Q: What surface does this 76-residue minibinder cover on its target, an integrase SAM-like N-terminal domain-containing protein from Bacillota?

The target sequence, possibly a single domain: MQIQPLKELLKDLELEIIRLGYTEGSMRFYRNRWTMLLKFAEEENEIYYSEKLGIDFIEKYFNILKKDFEGKLTQAEVQNLRIIRIIGDFQLHRTILRRYYKHKVILTDPYFSGINNRFYLHCVEKHYSAVTVDHYVKQSARFLDYVVPQRVKTCKEIILTLINDYIKTLAGYTSDLRTVISKTCALEVRITNKKWFKKSIDIP

The starting binder: MSRKEKIRMGRIMIAILIFLIFAFFPGIGIPPELALSFGKQVKEEYKEDIPDLIDDFLQEVKERQDSEEFWEALKQ

Structure prediction before any mutation:
């Protein structure tokens, strides 16, 4: 029954995210948003985290709830909703529910792993930014991991239809999963706010 | 498909294309015709919707590909 102050809750949550191996970019994203939340909580005279505090914060700073009713959430806006969901999940379970996070692909095939390491070195030699190198190498690793089950043994065997089949899996699979997750999050927030909106509308 | 989804898919396709162009190197053996065919597909797919992405893509290909024959074929 003891609930810790929000500041201490966020300290513990940061340690859990570090333990789970979240990237530095993700860590900066959460720290920046949690700093904003702490200031908002002080302004509202709230010491503890609650669902209401989280929803009020998101509504004030990101206006995501209106855009969600219009069906126009961006990926960045979906990530902002995760700020309050990850805190709520951690407050209840002392861990993070993994359904919202996609882990790195580990390319285990020795031949294709070697090719992708050479591609990494090539990208660094071309002086691409660290973000660009990470993007290119991550996307090639995902593609190469796909071709192994297709019985492709060397790069010489890669053909255009194989590439287009891979692309089809990204559009259908990734889009469907993101849409379902975004709609589910938006529906849960919308149901909570429907009680709030109903009170507002009923006032003459 | 939304504009944001098209841009994200285009960046993924460009990453694959950059890999294919890298794989021209001797000893890896990606056929040049594969990269050219996929490059033309990406260019055609995105030329009207996100012209800035196509311009960035063509510039990246030119900077990475030394073969003038490949560059000229891609521009068509």
């Amino acid at each position: 029954m003891q609930i810790q102050p929000l500041k201490e809750l966020l300290k513990d949550l940061e340690l859990e995210i570090i333990r789970l191996g979240y990237t530095e970019g993700s860590m900066r994203f959460y720290r920046n948003r949690w700093t904003m939340l702490l200031k908002f909580a002080e302004e509202e005279n709230e010491i503890y985290y609650s669902e209401k505090l989280g929803i009020d914060f998101i509504e004030k700073y990101f206006n995501i709830l209106k855009k969600d009713f219009e069906g126009k959430l961006t990926q960045a806006e979906v990530q902002n909703l995760r700020i309050i969901r990850i805190i709520g999940d951690f407050q209840l379970h002392r861990t993070i529910l993994r359904r919202y996070y996609k882990h790195k692909v580990i390319l285990t095939d020795p031949y294709f792993s070697g090719i992708n390491n050479r591609f990494y070195l090539h990208c660094v030699e071309k002086h691409y930014s660290a973000v660009t190198v990470d993007h290119y190498v991550k996307q090639s690793a995902r593609f190469l991991d796909y071709v192994v089950p297709q019985r492709v043994k060397t790069c010489k065997e890669i053909i255009l239809t194989l590439i287009n089949d891979y692309i089809k899996t990204l559009a259908g699979y990734t889009s469907d999963l993101r849409t379902v997750i975004s709609k589910t999050c938006a529906l849960e927030v919308r149901i909570t706010n429907k009680k709030w909106f109903k009170k507002s509308i009923d006032i003459p | 498909m939304s504009r944001k989804e098209k841009i994200r898919m285009g960046r993924i396709m460009i990453a694959i294309l950059i890999f294919l162009i890298f794989a021209f190197f001797p000893g890896i053996g990606i056929p040049p015709e594969l990269a050219l065919s996929f490059g033309k597909q990406v260019k055609e797919e995105y030329k009207e919707d996100i012209p800035d992405l196509i311009d960035d893509f063509l510039q990246e290909v030119k900077e990475r590909q030394d073969s003038e024959e490949f560059w000229e074929a891609l521009k068509q």

A: It covers a mostly helical, largely hydrophobic surface. The binder's first helix lies against target residues including F119, Y136, L144 and Y166, while its second meets the stretch from I158 to N164. Every residue named here with a number above 100 is the target's, and the rest are the binder's. All structures and binding effects are computed, and none is measured. Each round starts from the best design so far and is compared with it.

Q: The first round is P26H. The proline, at the end of the first helix, has no lasting contact with the target. What happens?

A: The substitution is predicted to boost binding and is carried forward. H26 forms a backbone hydrogen bond with R118 and rests against H122, while I16 gains contact with F143 and F38 with I167. Replacing proline frees the backbone amide and relaxes its geometry, which may help the helix settle.

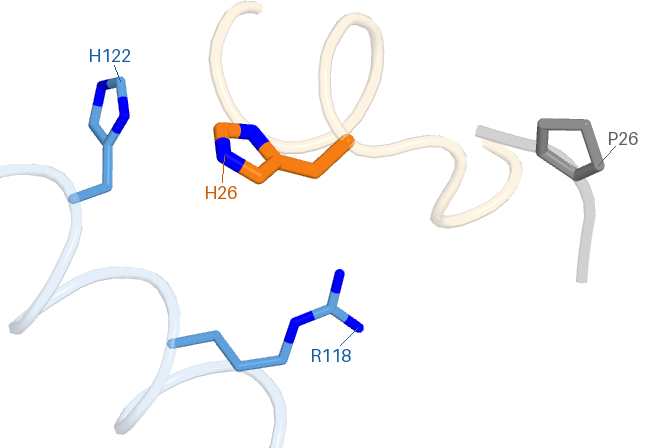
P26H beside R118 and H122, with the old binder overlaid on the new pose, the old side chain gray, the new one orange and target residues blue. These views use one predicted model apiece and draw its polar contacts as dashes; only those that persist from model to model count as bonds in the text.

Q: What about A15Q, where the alanine sits against Y136 and Q139?

A: This design is predicted to bind worse. Q15 meets the same residues, but the binder shifts, losing R11's backbone hydrogen bond to H135 and the contacts of I16 with F143 and L20 with I163. The space probably suits a small side chain.

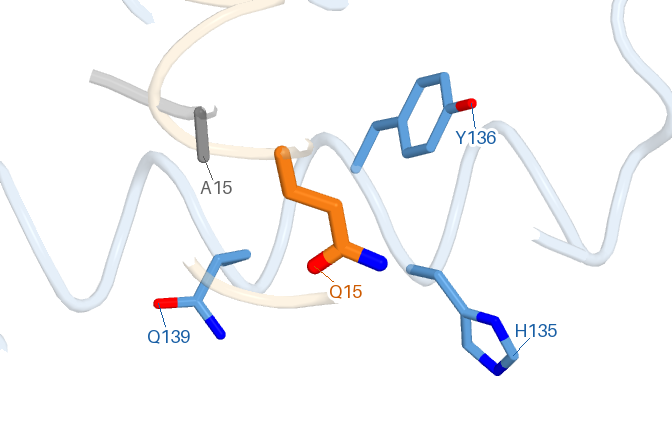
A15Q with target residues H135, Y136 and Q139.

Q: Next come E5Q and F19L. E5 makes no regular contact, while F19 nestles among I115, F119, S140 and L144.

A: Predicted binding is essentially unchanged, and the pair is not kept. Q5 stays clear of the target, and L19 retains its neighbors apart from I115. Contacts from L20 to I163, I30 to I158 and F38 to I167 lapse. Leucine seems to fill enough of this hydrophobic site to stand in for the ring.

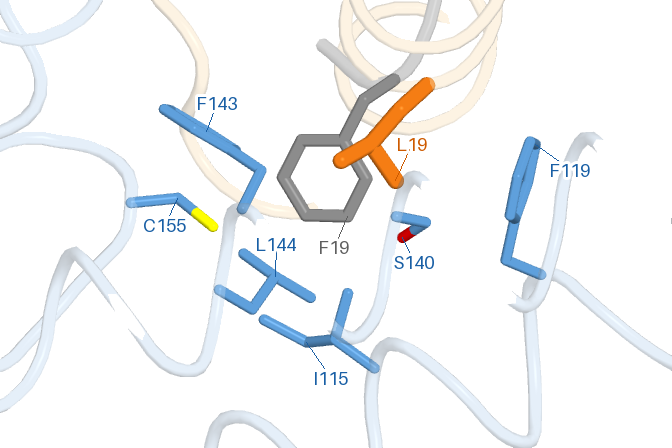
F19L among I115, F119, S140, F143, L144 and C155.

Q: And F22L? That phenylalanine lies against R118, F119 and H122.

A: It is predicted to diminish binding sharply. L22 still touches F119 and H122 but misses R118. The binder moves, separating I16 from F143 and I30 from I158. A broad, flat ring probably spans these arginine and aromatic side chains in a way leucine cannot.

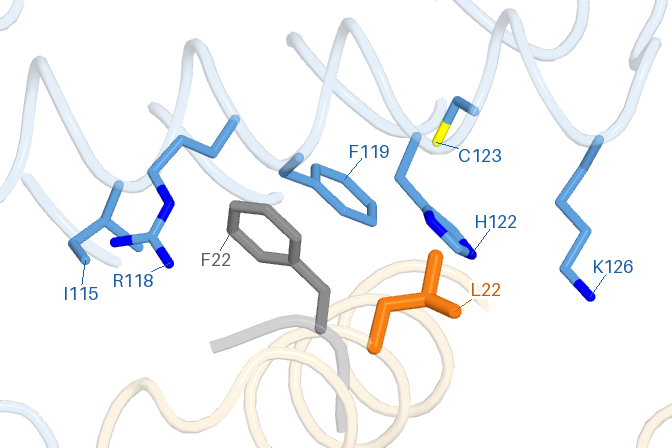
F22L with nearby target residues including R118, F119 and H122.

Q: How do I16L and L53K fare? I16 touches F143 and Y166, and L53, in the third helix, has no stable contact.

A: Together they are predicted to boost binding, and both join H26 in the best design so far. L16 keeps the same aromatic partners, and K53 stays off the target. Leucine favors helices more than isoleucine does, and lysine may suit an exposed position, but the contacts do not explain the gain or say which substitution provides it.

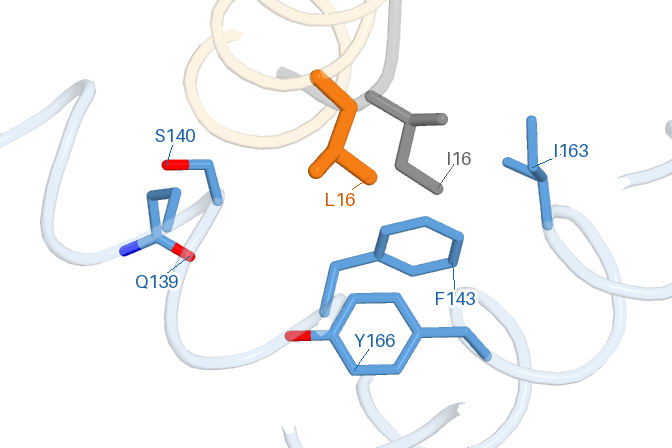
I16L near Q139, S140, F143, I163 and Y166.

Q: What does F19M do to the ring held among I115, F119, S140 and L144?

A: The variant is predicted to bind far worse, with no reliable placement on the target. Since leucine was tolerated in an earlier design, being hydrophobic is apparently not enough. The site may need the bulk of a ring or branched side chain, which slender, flexible methionine lacks.

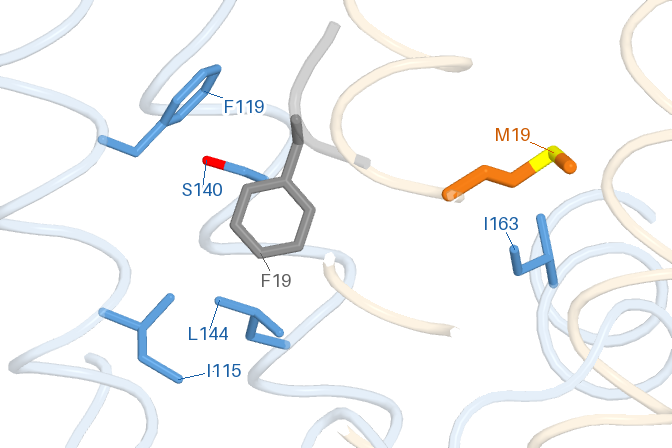
F19M overlaid on the earlier design's pose, with I115, F119, S140, L144 and I163.

Q: Now A23L in the first helix and P32F in the second. Neither original residue holds a contact with the target.

A: The pair is predicted to diminish binding. L23 reaches C155, but F32 finds no partner. The binder shifts, and H26 loses its bond to R118 and I30 its contact with I158. Crowding by leucine or removal of a helix-starting proline could be responsible, and this round cannot separate them.

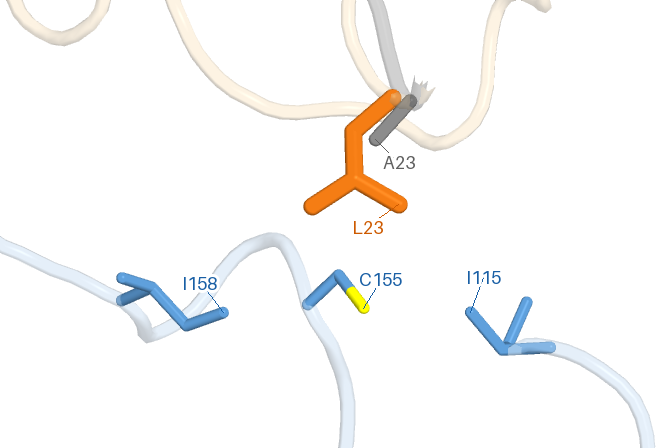
A23L near I115, C155 and I158.

Q: Suppose A23L, again replacing the untouching alanine, comes with R11K. R11 has a backbone hydrogen bond with H135.

A: Predicted binding stays about level, and neither is kept. K11 preserves the bond. L23 again touches C155, with the same losses at H26 and I30, so the leucine seems to trade contacts. That makes P32F the likelier source of the previous decline, alone or together with L23.

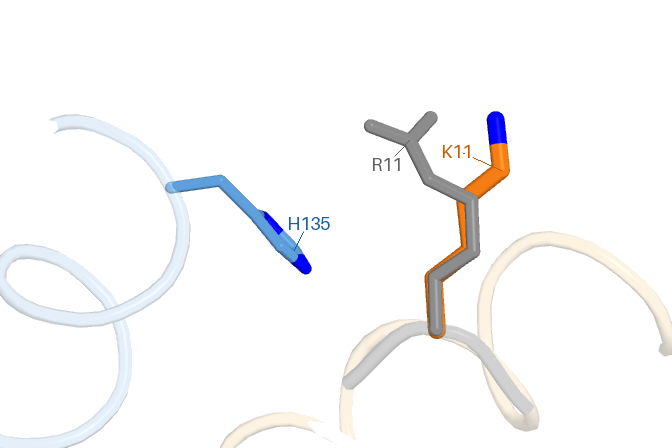
R11K beside H135.

Q: What follows from A15I with F22T? A15 faces Y136 and Q139, and F22 covers R118, F119 and H122.

A: A steep fall in binding is predicted, and the binder has no dependable pose. Either substitution could contribute, as enlarging position 15 and shrinking position 22 were each unfavorable before. Both new residues also branch close to the backbone, which may strain the helix.

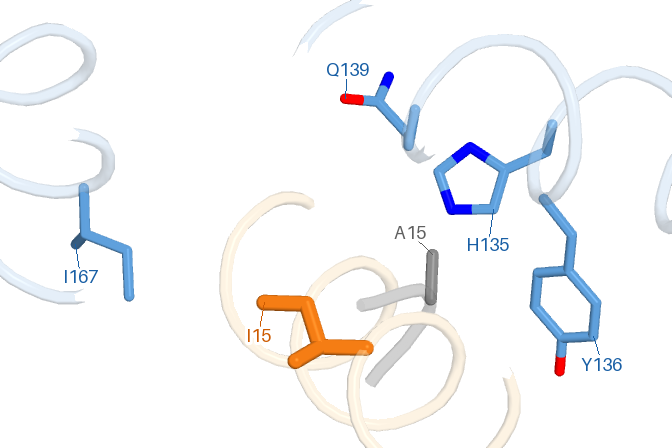
A15I overlaid on the earlier design's pose, with H135, Y136, Q139 and I167.

Q: And F19E with L34A? F19 contacts I115, F119, S140 and L144, while L34 contacts I158, I159, L160 and I163.

A: This combination is predicted to bind much worse, and its position on the target is uncertain. Glutamate would bury a charge in a greasy site, and alanine would leave a gap under the second helix. Both are plausible costs, with unknown shares.

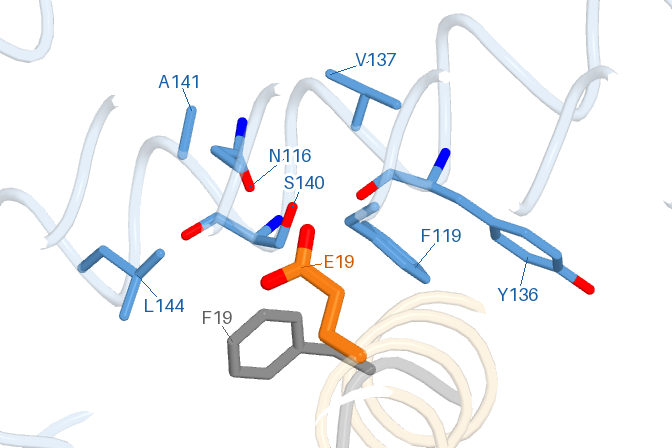
F19E overlaid on the earlier design's pose, with target residues including F119, S140 and L144.

Q: The next round pairs R11K with E48K. R11 has its backbone bond to H135, and E48, in the second helix, is off the interface.

A: The prediction hardly moves, so neither is adopted. K11 maintains the bond and K48 finds no partner. The charge reversal probably matters little because it is away from the target.

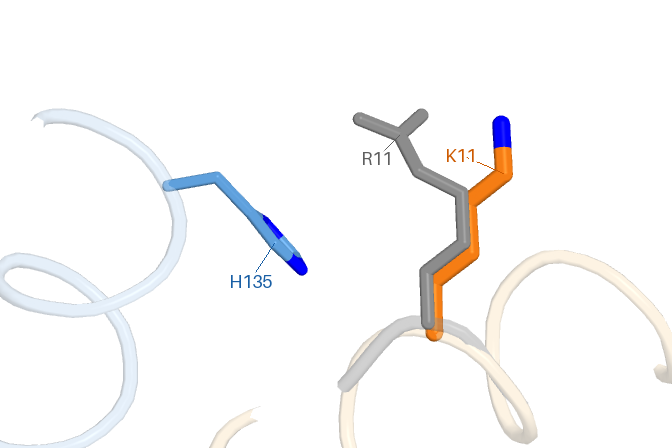
R11K with the target's H135.

Q: What about R11K alone, at that same link to H135?

A: It is predicted to leave binding much as it is, and is set aside. The backbone hydrogen bond persists, and lysine offers the same charge and a similar reach, so the two seem interchangeable.

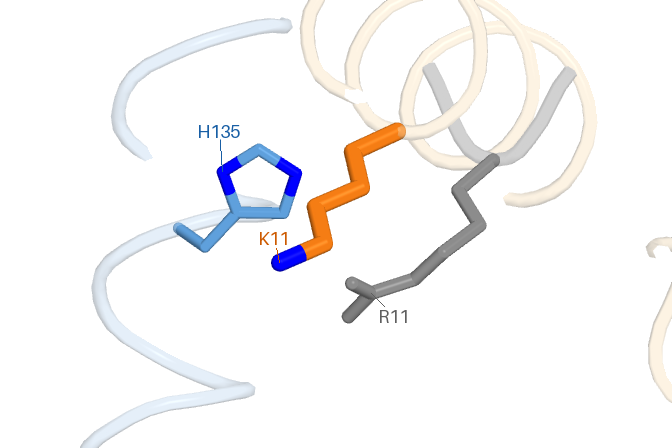
R11K next to H135.

Q: How about D55E? This aspartate in the third helix makes no sustained contact.

A: No appreciable change in binding is predicted, and it is not retained. E55 is also clear of the target, so a slightly longer acid has little to act on.

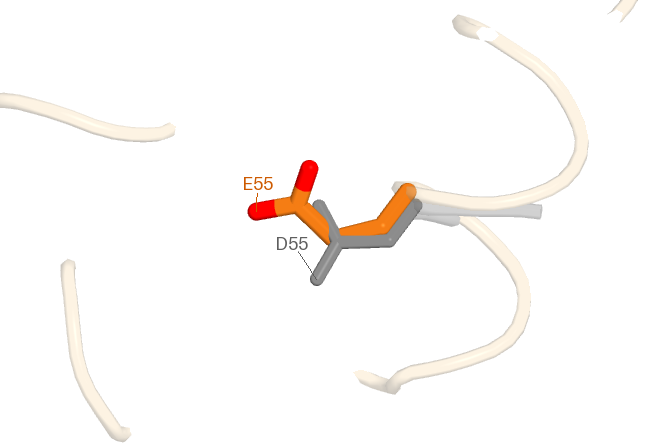
D55E, with no target residue near enough to draw.

Q: And I14L, where the isoleucine only grazes Y136?

A: The design is predicted to bind about equally well and is passed over. L14 has no persistent contact, the pose shifts, and M9 loses a contact with I167. Position 14 appears peripheral.

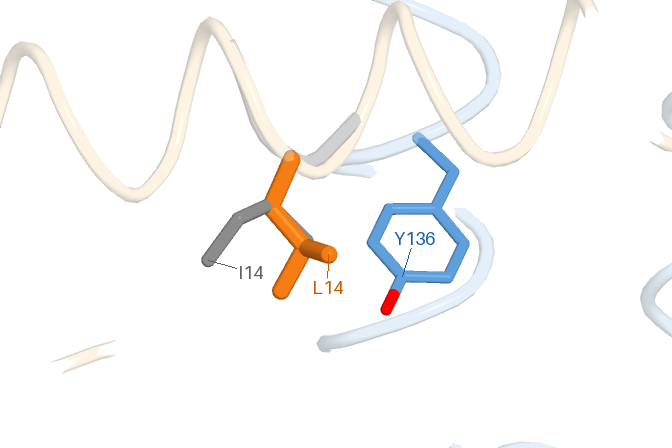
I14L near Y136.

Q: Now R11K comes with H26E. R11 has the backbone bond to H135, while H26 has one to R118 and leans on H122.

A: Predicted binding is again similar, and the histidine stays. K11 keeps its bond, E26 forms a salt bridge with R118 in place of the histidine's contacts, and M9 parts from I167. The charge pair may simply offset what is lost, since exposed salt bridges compete with water.

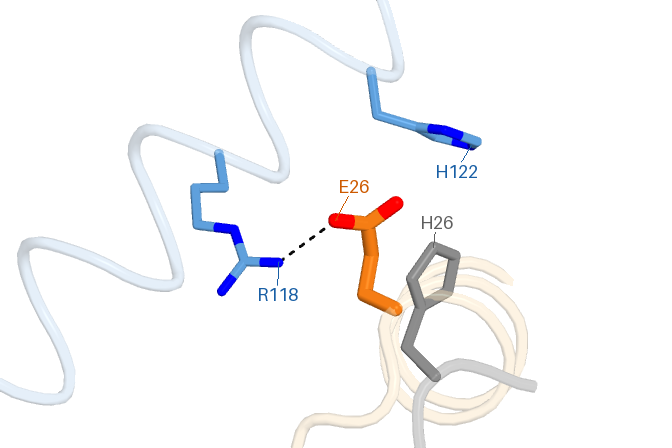
H26E beside R118 and H122.

Q: What happens with R11K and I54Y? R11 is bonded through the backbone to H135, and I54, in the third helix, does not engage the target.

A: The pair is predicted to boost binding, and both are carried forward. K11 holds its bond, and M9 loses I167. Y54 has no steady contact itself, yet its helix now engages: E60 and R64 hydrogen-bond to Y136, and R64 lies against Y128. Because R11K alone was neutral, the tyrosine is the likely cause, perhaps by changing how the third helix sits against the rest of the binder.

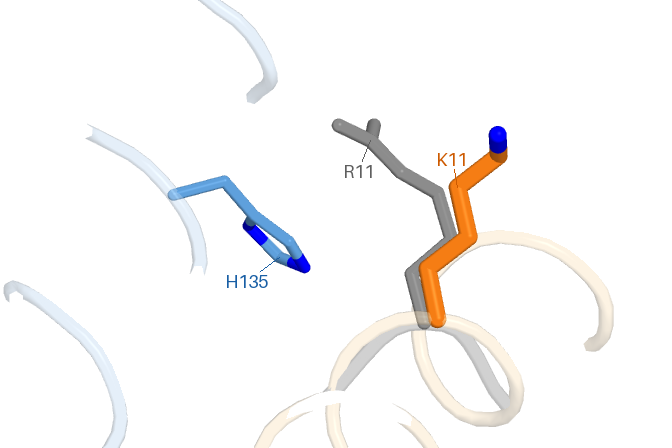
R11K and the neighboring H135.

Q: What of F25E with Q65T? Neither F25, in the first helix, nor Q65, in a loop, touches the target consistently.

A: They are predicted to diminish binding greatly. E25 only brushes H122, and T65 has no partner. E60 and R64 lose their bonds to Y136, and R64 leaves Y128. One or both original residues may hold the third helix in place from within the binder.

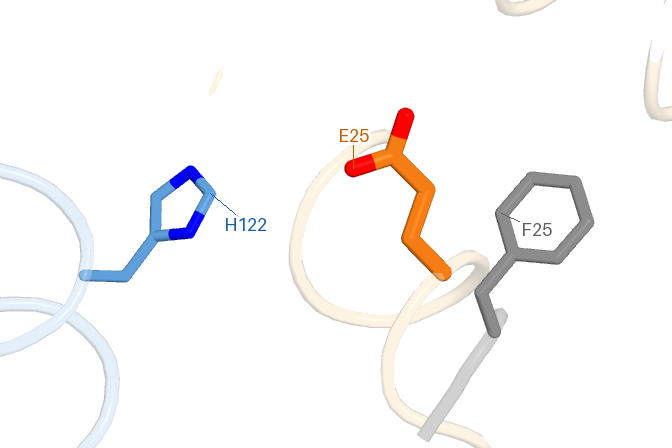
F25E near H122.

Q: And A23L with S37E? A23 has no regular contact, and S37, in the second helix, just skims L160.

A: This design is predicted to bind far worse. L23 touches C155, E37 still only skims L160, and the binder shifts. E60 trades Y136 for hydrogen bonds to H122 and Y128 and a salt bridge with K126, while R64 loses Y128 and Y136. A charge beside hydrophobic L160 may be costly, though A23L, tolerated earlier, could behave differently in this design. The new polar contacts evidently do not compensate.

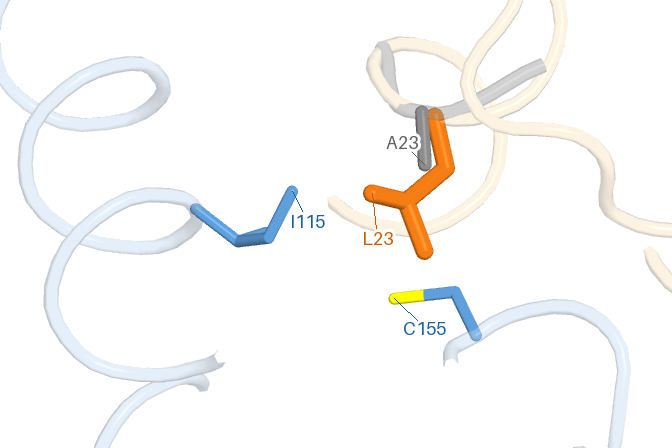
A23L beside I115 and C155.

Q: Which design is best overall?

A: The one carrying R11K, I16L, P26H, L53K and I54Y. It is predicted to bind far better than the start, with a confidently modelled interface that also includes a salt bridge from D66 to K126.

Its sequence: MSRKEKIRMGKIMIALLIFLIFAFFHGIGIPPELALSFGKQVKEEYKEDIPDKYDDFLQEVKERQDSEEFWEALKQ

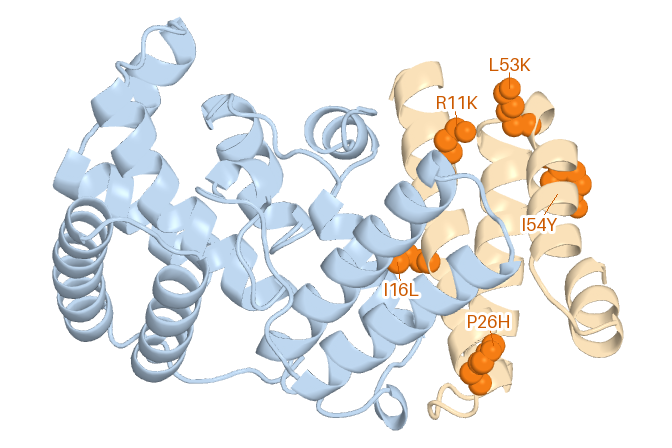
The final complex, with the target pale blue, the binder pale orange and side chains that differ from the start as orange spheres.

Q: What does this target want from a binder?

A: The predictions favor a closely fitted hydrophobic face on the first helix. That means an aromatic ring at 22 against R118, F119 and H122, phenylalanine or possibly leucine at 19 by F119 and L144, and a small residue at 15 against Y136 and Q139. Leucine suits position 16, by F143 and Y166. I28, I30, L34 and F38 extend the hydrophobic cover from I115 and C155 to I167, though none is tested alone.

Polar groups fit at the edges: arginine or lysine at 11 near H135, histidine or glutamate at 26 near R118, and E60 and R64 by Y136. The third helix's contacts appear with tyrosine at 54, so residues off the interface deserve attention too.

The predictions argue against enlarging position 15, shrinking 22, or putting methionine at 19. From paired substitutions, they also suggest caution with acids at 19, 25 or 37, with trimming L34, and with replacing P32 or Q65.